# Mutating a minibinder against an AA1-like protein

The target is an AA1-like domain-containing protein from *Pyricularia*.

Target sequence: MWRISTLLQAILCLQAHAAVTQPEQPLIAFNVMNLTAKAETLSHRVEYNFLVRTTHSGPMVQCNSLQTNLNESLSNVSMTSCDPNSGLSFSWRQFNDGHAELMLLRKMSDTLPVRDVGIHTISSDEIGEVASGTQFEHQAYLGPSNFTVPVVRVY

Starting binder: SKEVERIGKRGYELLKSGKPENYEEFDKLAAKLRSFIDPEDKSPEAKLALAYYATALEVLEVLKAGDNTEEKIEEAVNAYVKFVELVEEVKRRQ

Folding the sequences together gives this model.
């Protein structure tokens, strides 16, 4: 049965269960460093690379994806794990108006339904064409390579 | 809205089925629901909706990798249902 009131009742039950199990304090933000995203004409590769630090003194987690895209533009990346033992995942989504969206998700445990989520909007003017040396890159991320992404915790 | 409800119901059925052949269609429907939220919308409801959307997608990747237990299906469904409810709330305010 699909009704809004039924969904609200389920949410209330989940809130009661969340109060029993309290994970670590929520992250304030994800710290993104050295972000690159670029498409290459000759190899038909689209590469995403960046580092994430979840605390200012903690280890940096490597996130990357290598995609194939024949049209020489940045492509979507479905939610994919960063370093396998980190609990961190990311996705990259292109939108028709030219903006993109980087989502970051950190899972606290495989058994608890608690996640820290950050969503960062990339404006259309931060994506454009570049040319490099003897090889032309078609689309690339042109915005700041370092930034913070505020976190929303979901239970 | 009738459109959000229709898409929401179909996405629910696809995800609840636990059948991997349905996950591509589910992803497309969820993305369509996502598109009803303005990327410039800074409201708490919009932010929480996107957080549940990301959560549903993360669990979907676990399901695709073969952890297709009833527990994981239910976890994905719960996140998706919260996402749909919040999309309805955001759209109602527009």

Every structure and binding outcome here is computed, and none has been measured.

## Mutant 1

Q: Do arginine in place of the binder's Glu5 and phenylalanine in place of its Tyr12 enhance binding?

A: No, predicted binding is about the same. Glu5 only grazes target Trp2, and neither new residue makes a lasting contact. The starting binder remains the working design.

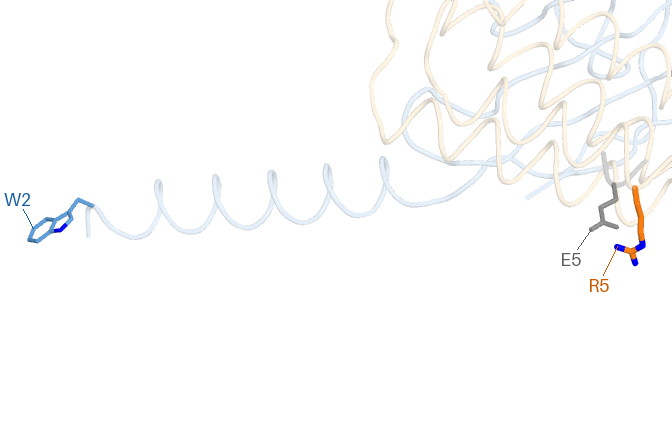
Arginine (orange) in place of Glu5 (gray), with target Trp2 (blue). Dashes in these pictures mark polar contacts in a single prediction; the text goes by what most predictions agree on, which may be fewer bonds.

## Mutant 2

Q: How should we classify phenylalanine in place of Lys9, asparagine in place of Arg34, aspartate in place of Thr55 and valine in place of Glu58?

A: Strongly affinity-reducing in the prediction, with no reliable pose. Losing salt bridges to target Glu101, Lys107 and Arg115 may contribute.

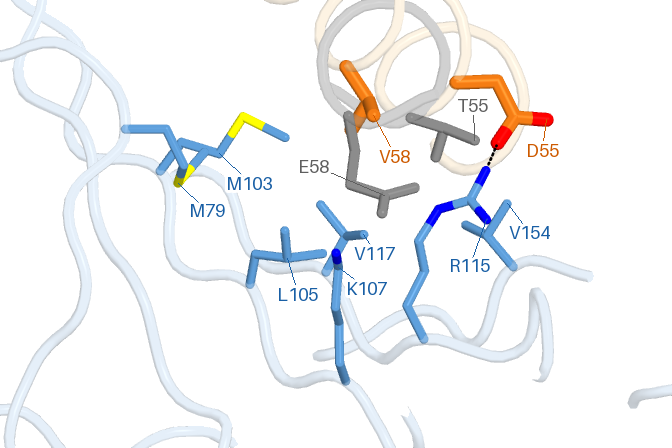
Valine at 58 and aspartate at 55, with target Met79, Leu105, Lys107 and Arg115.

## Mutant 3

Q: Do tyrosines in place of Leu50 and Glu61 cost us anything?

A: Yes, predicted binding falls. Tyr50 still meets target Ile119, while Tyr61 keeps target Met79 and adds Thr80 and Ser81, so the contacts don't explain the loss.

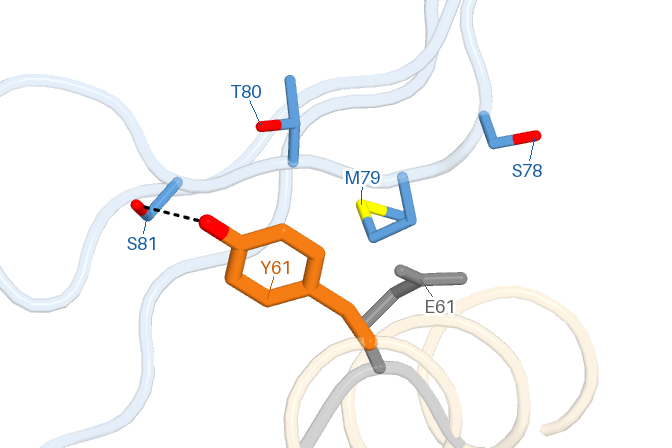
Tyrosine in place of Glu61, with target Met79, Thr80 and Ser81.

## Mutant 4

Q: How do histidine in place of Arg34 and valine in place of Thr55 affect the binder?

A: It is predicted to outperform the working design. His34 stays against target Phe95 and trades the salt bridge to target Glu101 for a hydrogen bond. Val55, lacking threonine's hydroxyl, may better suit the hydrocarbon stem of target Arg115. Either could be responsible, and both carry forward.

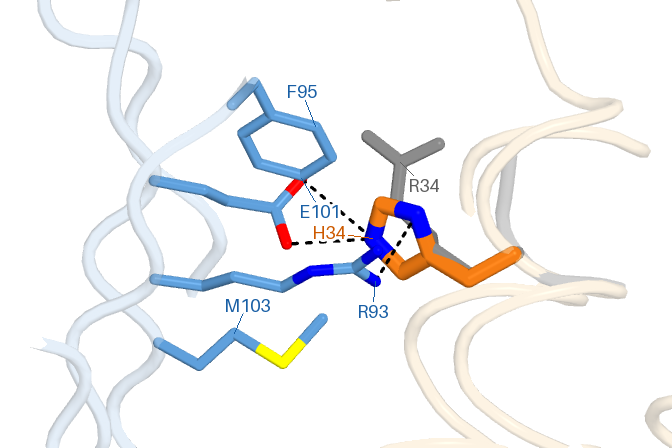
Histidine in place of Arg34, with target Phe95 and Glu101.

## Mutant 5

Q: Is binding enhanced by phenylalanine in place of His34, isoleucine in place of Leu48, leucine in place of Ala51 and tryptophan in place of Ala54?

A: No, predicted binding drops sharply, and the pose is uncertain. Both alanines sit against target Val117, where larger side chains may not fit.

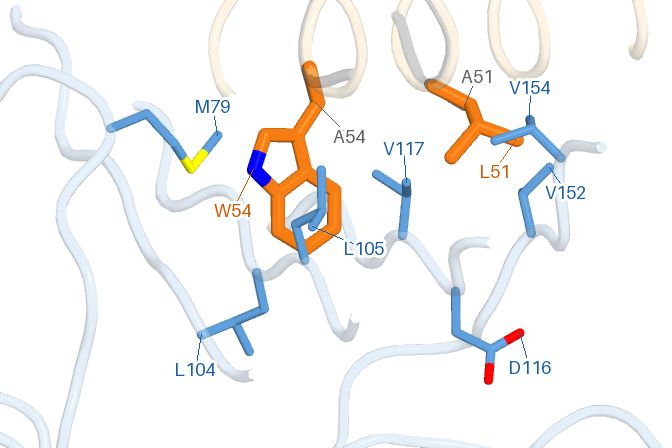
Leucine at 51 and tryptophan at 54, overlaid on the earlier pose with target Val117 and Val152.

## Mutant 6

Q: What is the verdict on aspartate in place of Ala31, valine in place of His34, methionine in place of Leu50 and tyrosine in place of Val55?

A: Much lower predicted affinity, with no dependable complex. Valine cannot keep histidine's hydrogen bond to target Glu101, and tyrosine may crowd target Arg115.

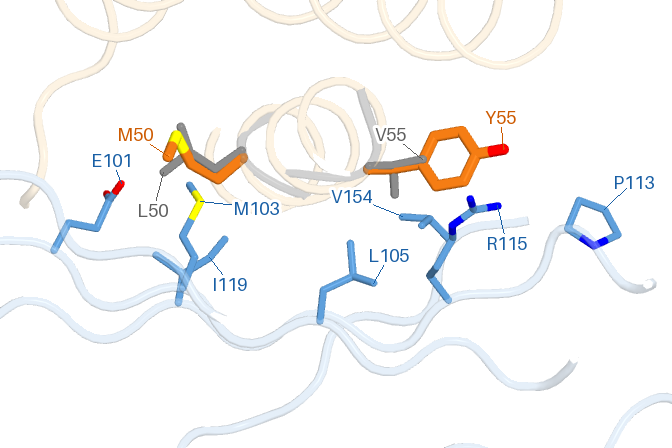
Tyrosine at 55 and methionine at 50, overlaid on the earlier pose with target Arg115 and Ile119.

## Mutant 7

Q: Is there a cost to glutamate in place of Ala31, glutamine in place of Ala54, isoleucine in place of Val59 and histidine in place of Glu61?

A: Yes, a large predicted one, although Glu31 gains a salt bridge to target Arg93. Gln54 hydrogen-bonds to target Ser91, but lodging a polar group among target Met79, Met103, Leu105 and Val117 may be costly.

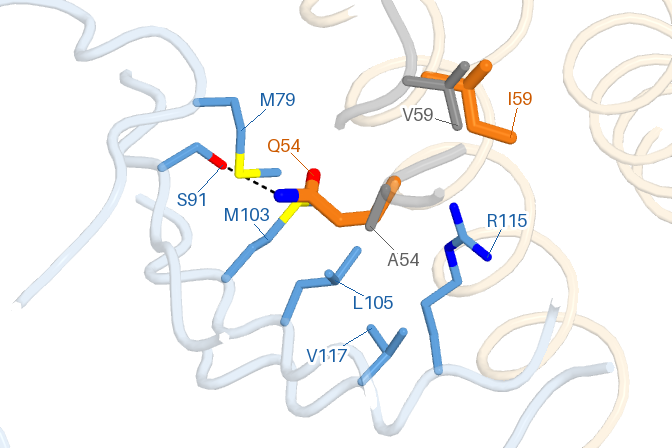
Glutamine at 54 and isoleucine at 59, with target Ser91, Met103, Leu105 and Arg115.

## Mutant 8

Q: How does the binder fare with tryptophan in place of Ala31, isoleucine in place of Leu48 and phenylalanines in place of Tyr53 and Tyr80?

A: It is predicted to beat the working design. Where alanine hardly reaches target Arg93, Trp31 lies against both it and target Phe95, plausible partners for a broad ring. The other three positions keep similar contacts, though no mutation is tested alone. All four carry forward.

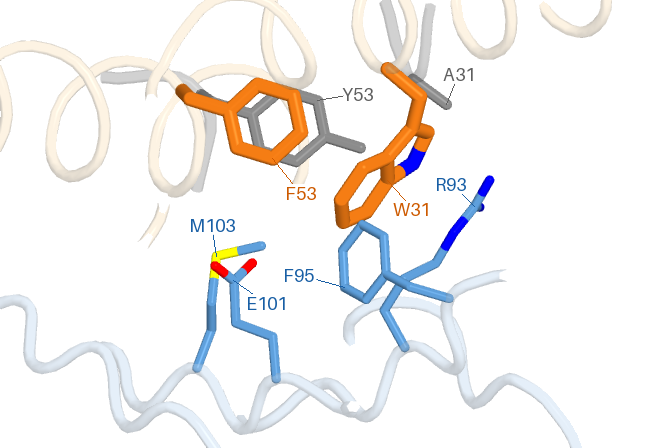
Tryptophan at 31 and phenylalanine at 53, with target Arg93, Phe95 and Met103.

## Mutant 9

Q: Does binding improve with glutamine in place of Trp31, phenylalanine in place of Tyr52, methionine in place of Lys72 and alanine in place of Glu75?

A: No, modelled binding is far weaker, without a trustworthy pose. Removing the tryptophan ring and Glu75's salt bridge to target Arg115 could both matter.

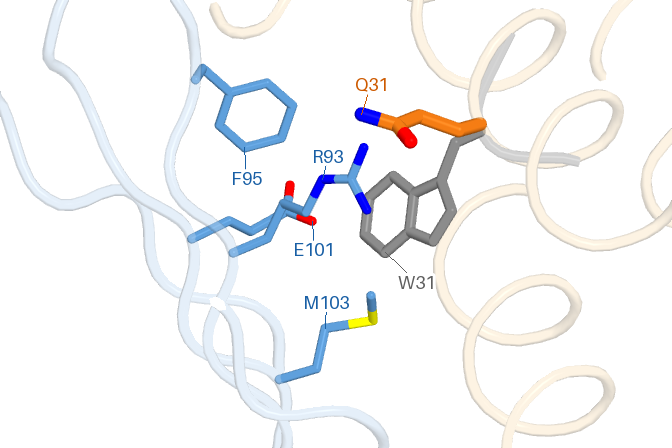
Glutamine in place of Trp31, overlaid on the earlier pose with target Arg93 and Phe95.

## Mutant 10

Q: How do we class proline in place of Ile48, lysine in place of Ala51, serine in place of Glu58 and alanine in place of Lys82?

A: As sharply reducing predicted affinity, with no clear pose. Proline may disturb the helix, Lys51 brings charge toward the target's valines, and Ser58 cannot form a salt bridge with target Arg115.

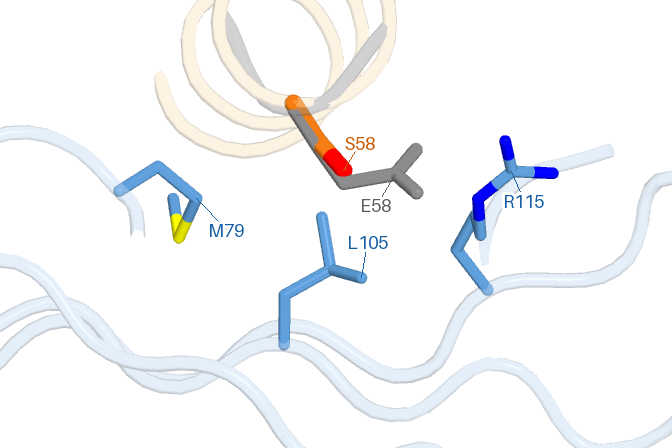
Serine in place of Glu58, overlaid on the earlier pose with target Met79, Leu105 and Arg115.

## Mutant 11

Q: Do we lose anything with asparagine in place of Ala51 and methionine in place of Glu75?

A: Yes, much of the predicted binding. Asn51 sets an amide against target Val117 and Val152, probably a poor match. Met75 touches target Pro113 but gives up the salt bridge to target Arg115.

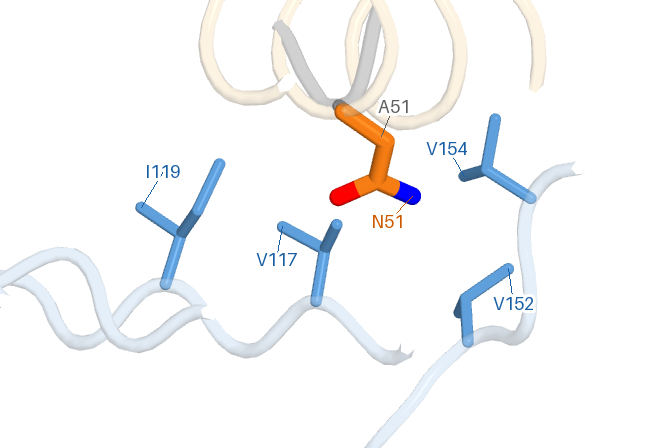
Asparagine in place of Ala51, with target Val117 and Val152 and the old binder overlaid on the new pose.

## Mutant 12

Q: What comes of glutamines in place of Trp31, Glu58 and Glu75, with phenylalanine in place of Leu50?

A: The mutant is expected to underperform the working design. Gln31 hydrogen-bonds to target Arg93, and Phe50 still meets target Ile119. Both salt bridges to target Arg115 disappear, and Gln58's hydrogen bond to it may not compensate.

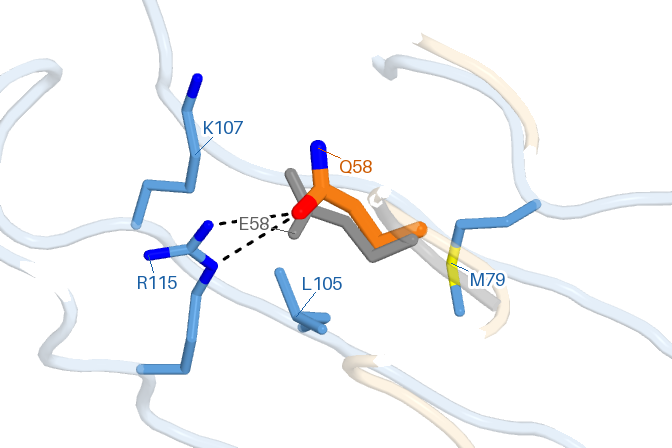
Glutamine in place of Glu58, with target Met79, Leu105 and Arg115.

## Mutant 13

Q: Do phenylalanine in place of Trp31, alanine in place of His34, glutamine in place of Leu50 and isoleucine in place of Leu63 strengthen binding?

A: No, predicted binding falls steeply. Phe31 keeps tryptophan's partners, but Ala34 loses target Phe95 and Glu101. Gln50 picks up a hydrogen bond to that glutamate, yet may suit target Ile119 less than leucine does.

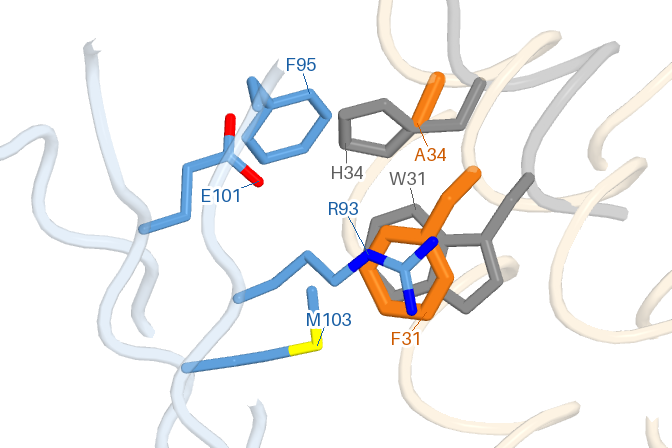
Phenylalanine at 31 and alanine at 34, with target Arg93, Phe95 and Glu101.

## Mutant 14

Q: Are glutamate in place of Lys28 and histidine in place of Tyr52 affinity-enhancing, affinity-reducing or neutral?

A: Roughly neutral in the prediction, so neither is kept. Position 28 has no stable target contact, and histidine's ring meets target Val154 as tyrosine's does.

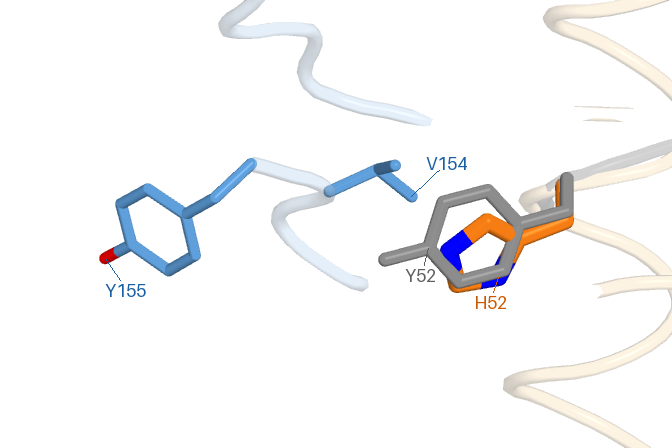
Histidine in place of Tyr52, with target Val154 and Tyr155.

## Mutant 15

Q: Is there a price for glutamate in place of Trp31, arginine in place of His34, glutamine in place of Glu58 and isoleucine in place of Glu61?

A: Yes, computed binding is far weaker. Glu31 and Arg34 form salt bridges with target Arg93 and Glu101, but both leave target Phe95. That, and Gln58's lack of charge beside target Arg115, may outweigh the gains.

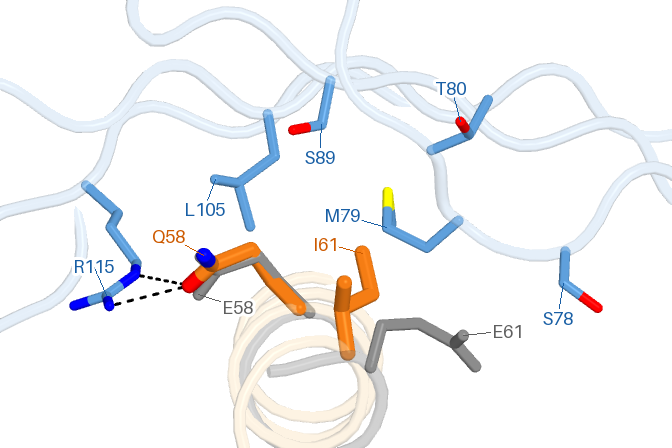
Glutamine at 58 and isoleucine at 61, with target Met79, Thr80, Leu105 and Arg115.

## Mutant 16

Q: How do asparagine in place of Pro39 and glutamine in place of Lys72 compare with the working design?

A: They are predicted to do far worse, with no convincing pose. The contacts don't explain it: Pro39 only brushes target Thr121, and Lys72 sits near the like charge of target Lys107. Perhaps proline steadies its loop.

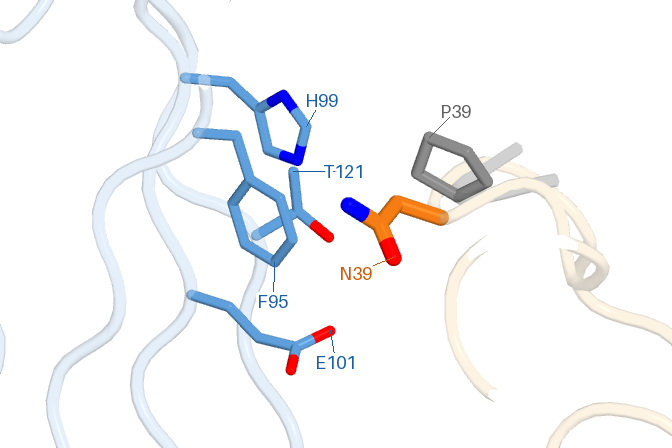
Asparagine in place of Pro39, overlaid on the earlier pose with target His99 and Thr121.

## Mutant 17

Q: Do isoleucine in place of Leu50 and phenylalanine in place of Ala51 enhance binding?

A: No, they greatly reduce predicted binding. Ile50 keeps target Ile119 and Phe51 reaches further, to target Arg115 and Arg153, but the binder shifts and Glu58 loses target Met79. The ring may be too bulky here.

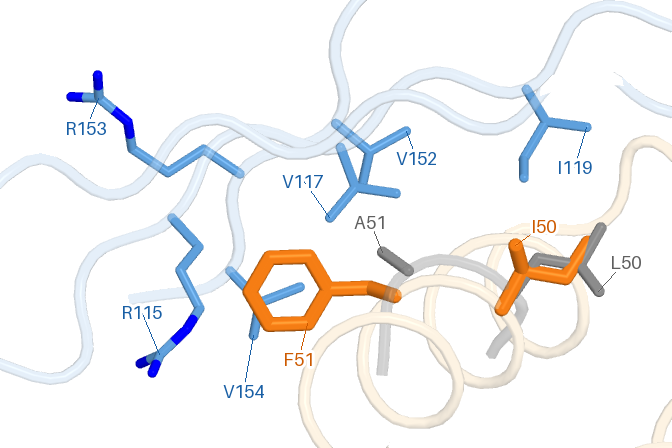
Phenylalanine at 51 and isoleucine at 50, with target Val117, Ile119, Val152 and Val154.

## What this target wants

The best design is mutant 8, which includes the mutations of mutant 4 and is predicted to bind far better than the start.

Final sequence: SKEVERIGKRGYELLKSGKPENYEEFDKLAWKLHSFIDPEDKSPEAKIALAYFAVALEVLEVLKAGDNTEEKIEEAVNAFVKFVELVEEVKRRQ

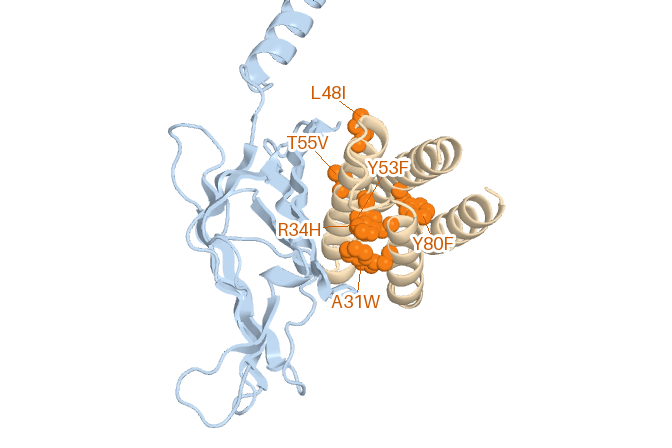
The final complex, with the target pale blue, the binder pale orange and side chains changed from the start as orange spheres.

On the binder's second helix, the predictions favor tryptophan at 31 and histidine at 34, covering target Arg93, Phe95 and Glu101. On the third, they favor small alanines at 51 and 54 against target Val117. Around these, nonpolar Leu50, Phe53 and Val55 meet target Ile119, Met103 and Arg115, and a ring at 52 meets target Val154. Glutamates at 58 and 75 pair with target Arg115.

The predictions argue against bulky or polar residues at 51 and 54, neutralizing those glutamates, uncovering target Phe95, and changing the binder's Pro39 and Lys72 together. Every mutant combines mutations, so each single-position lesson is an inference.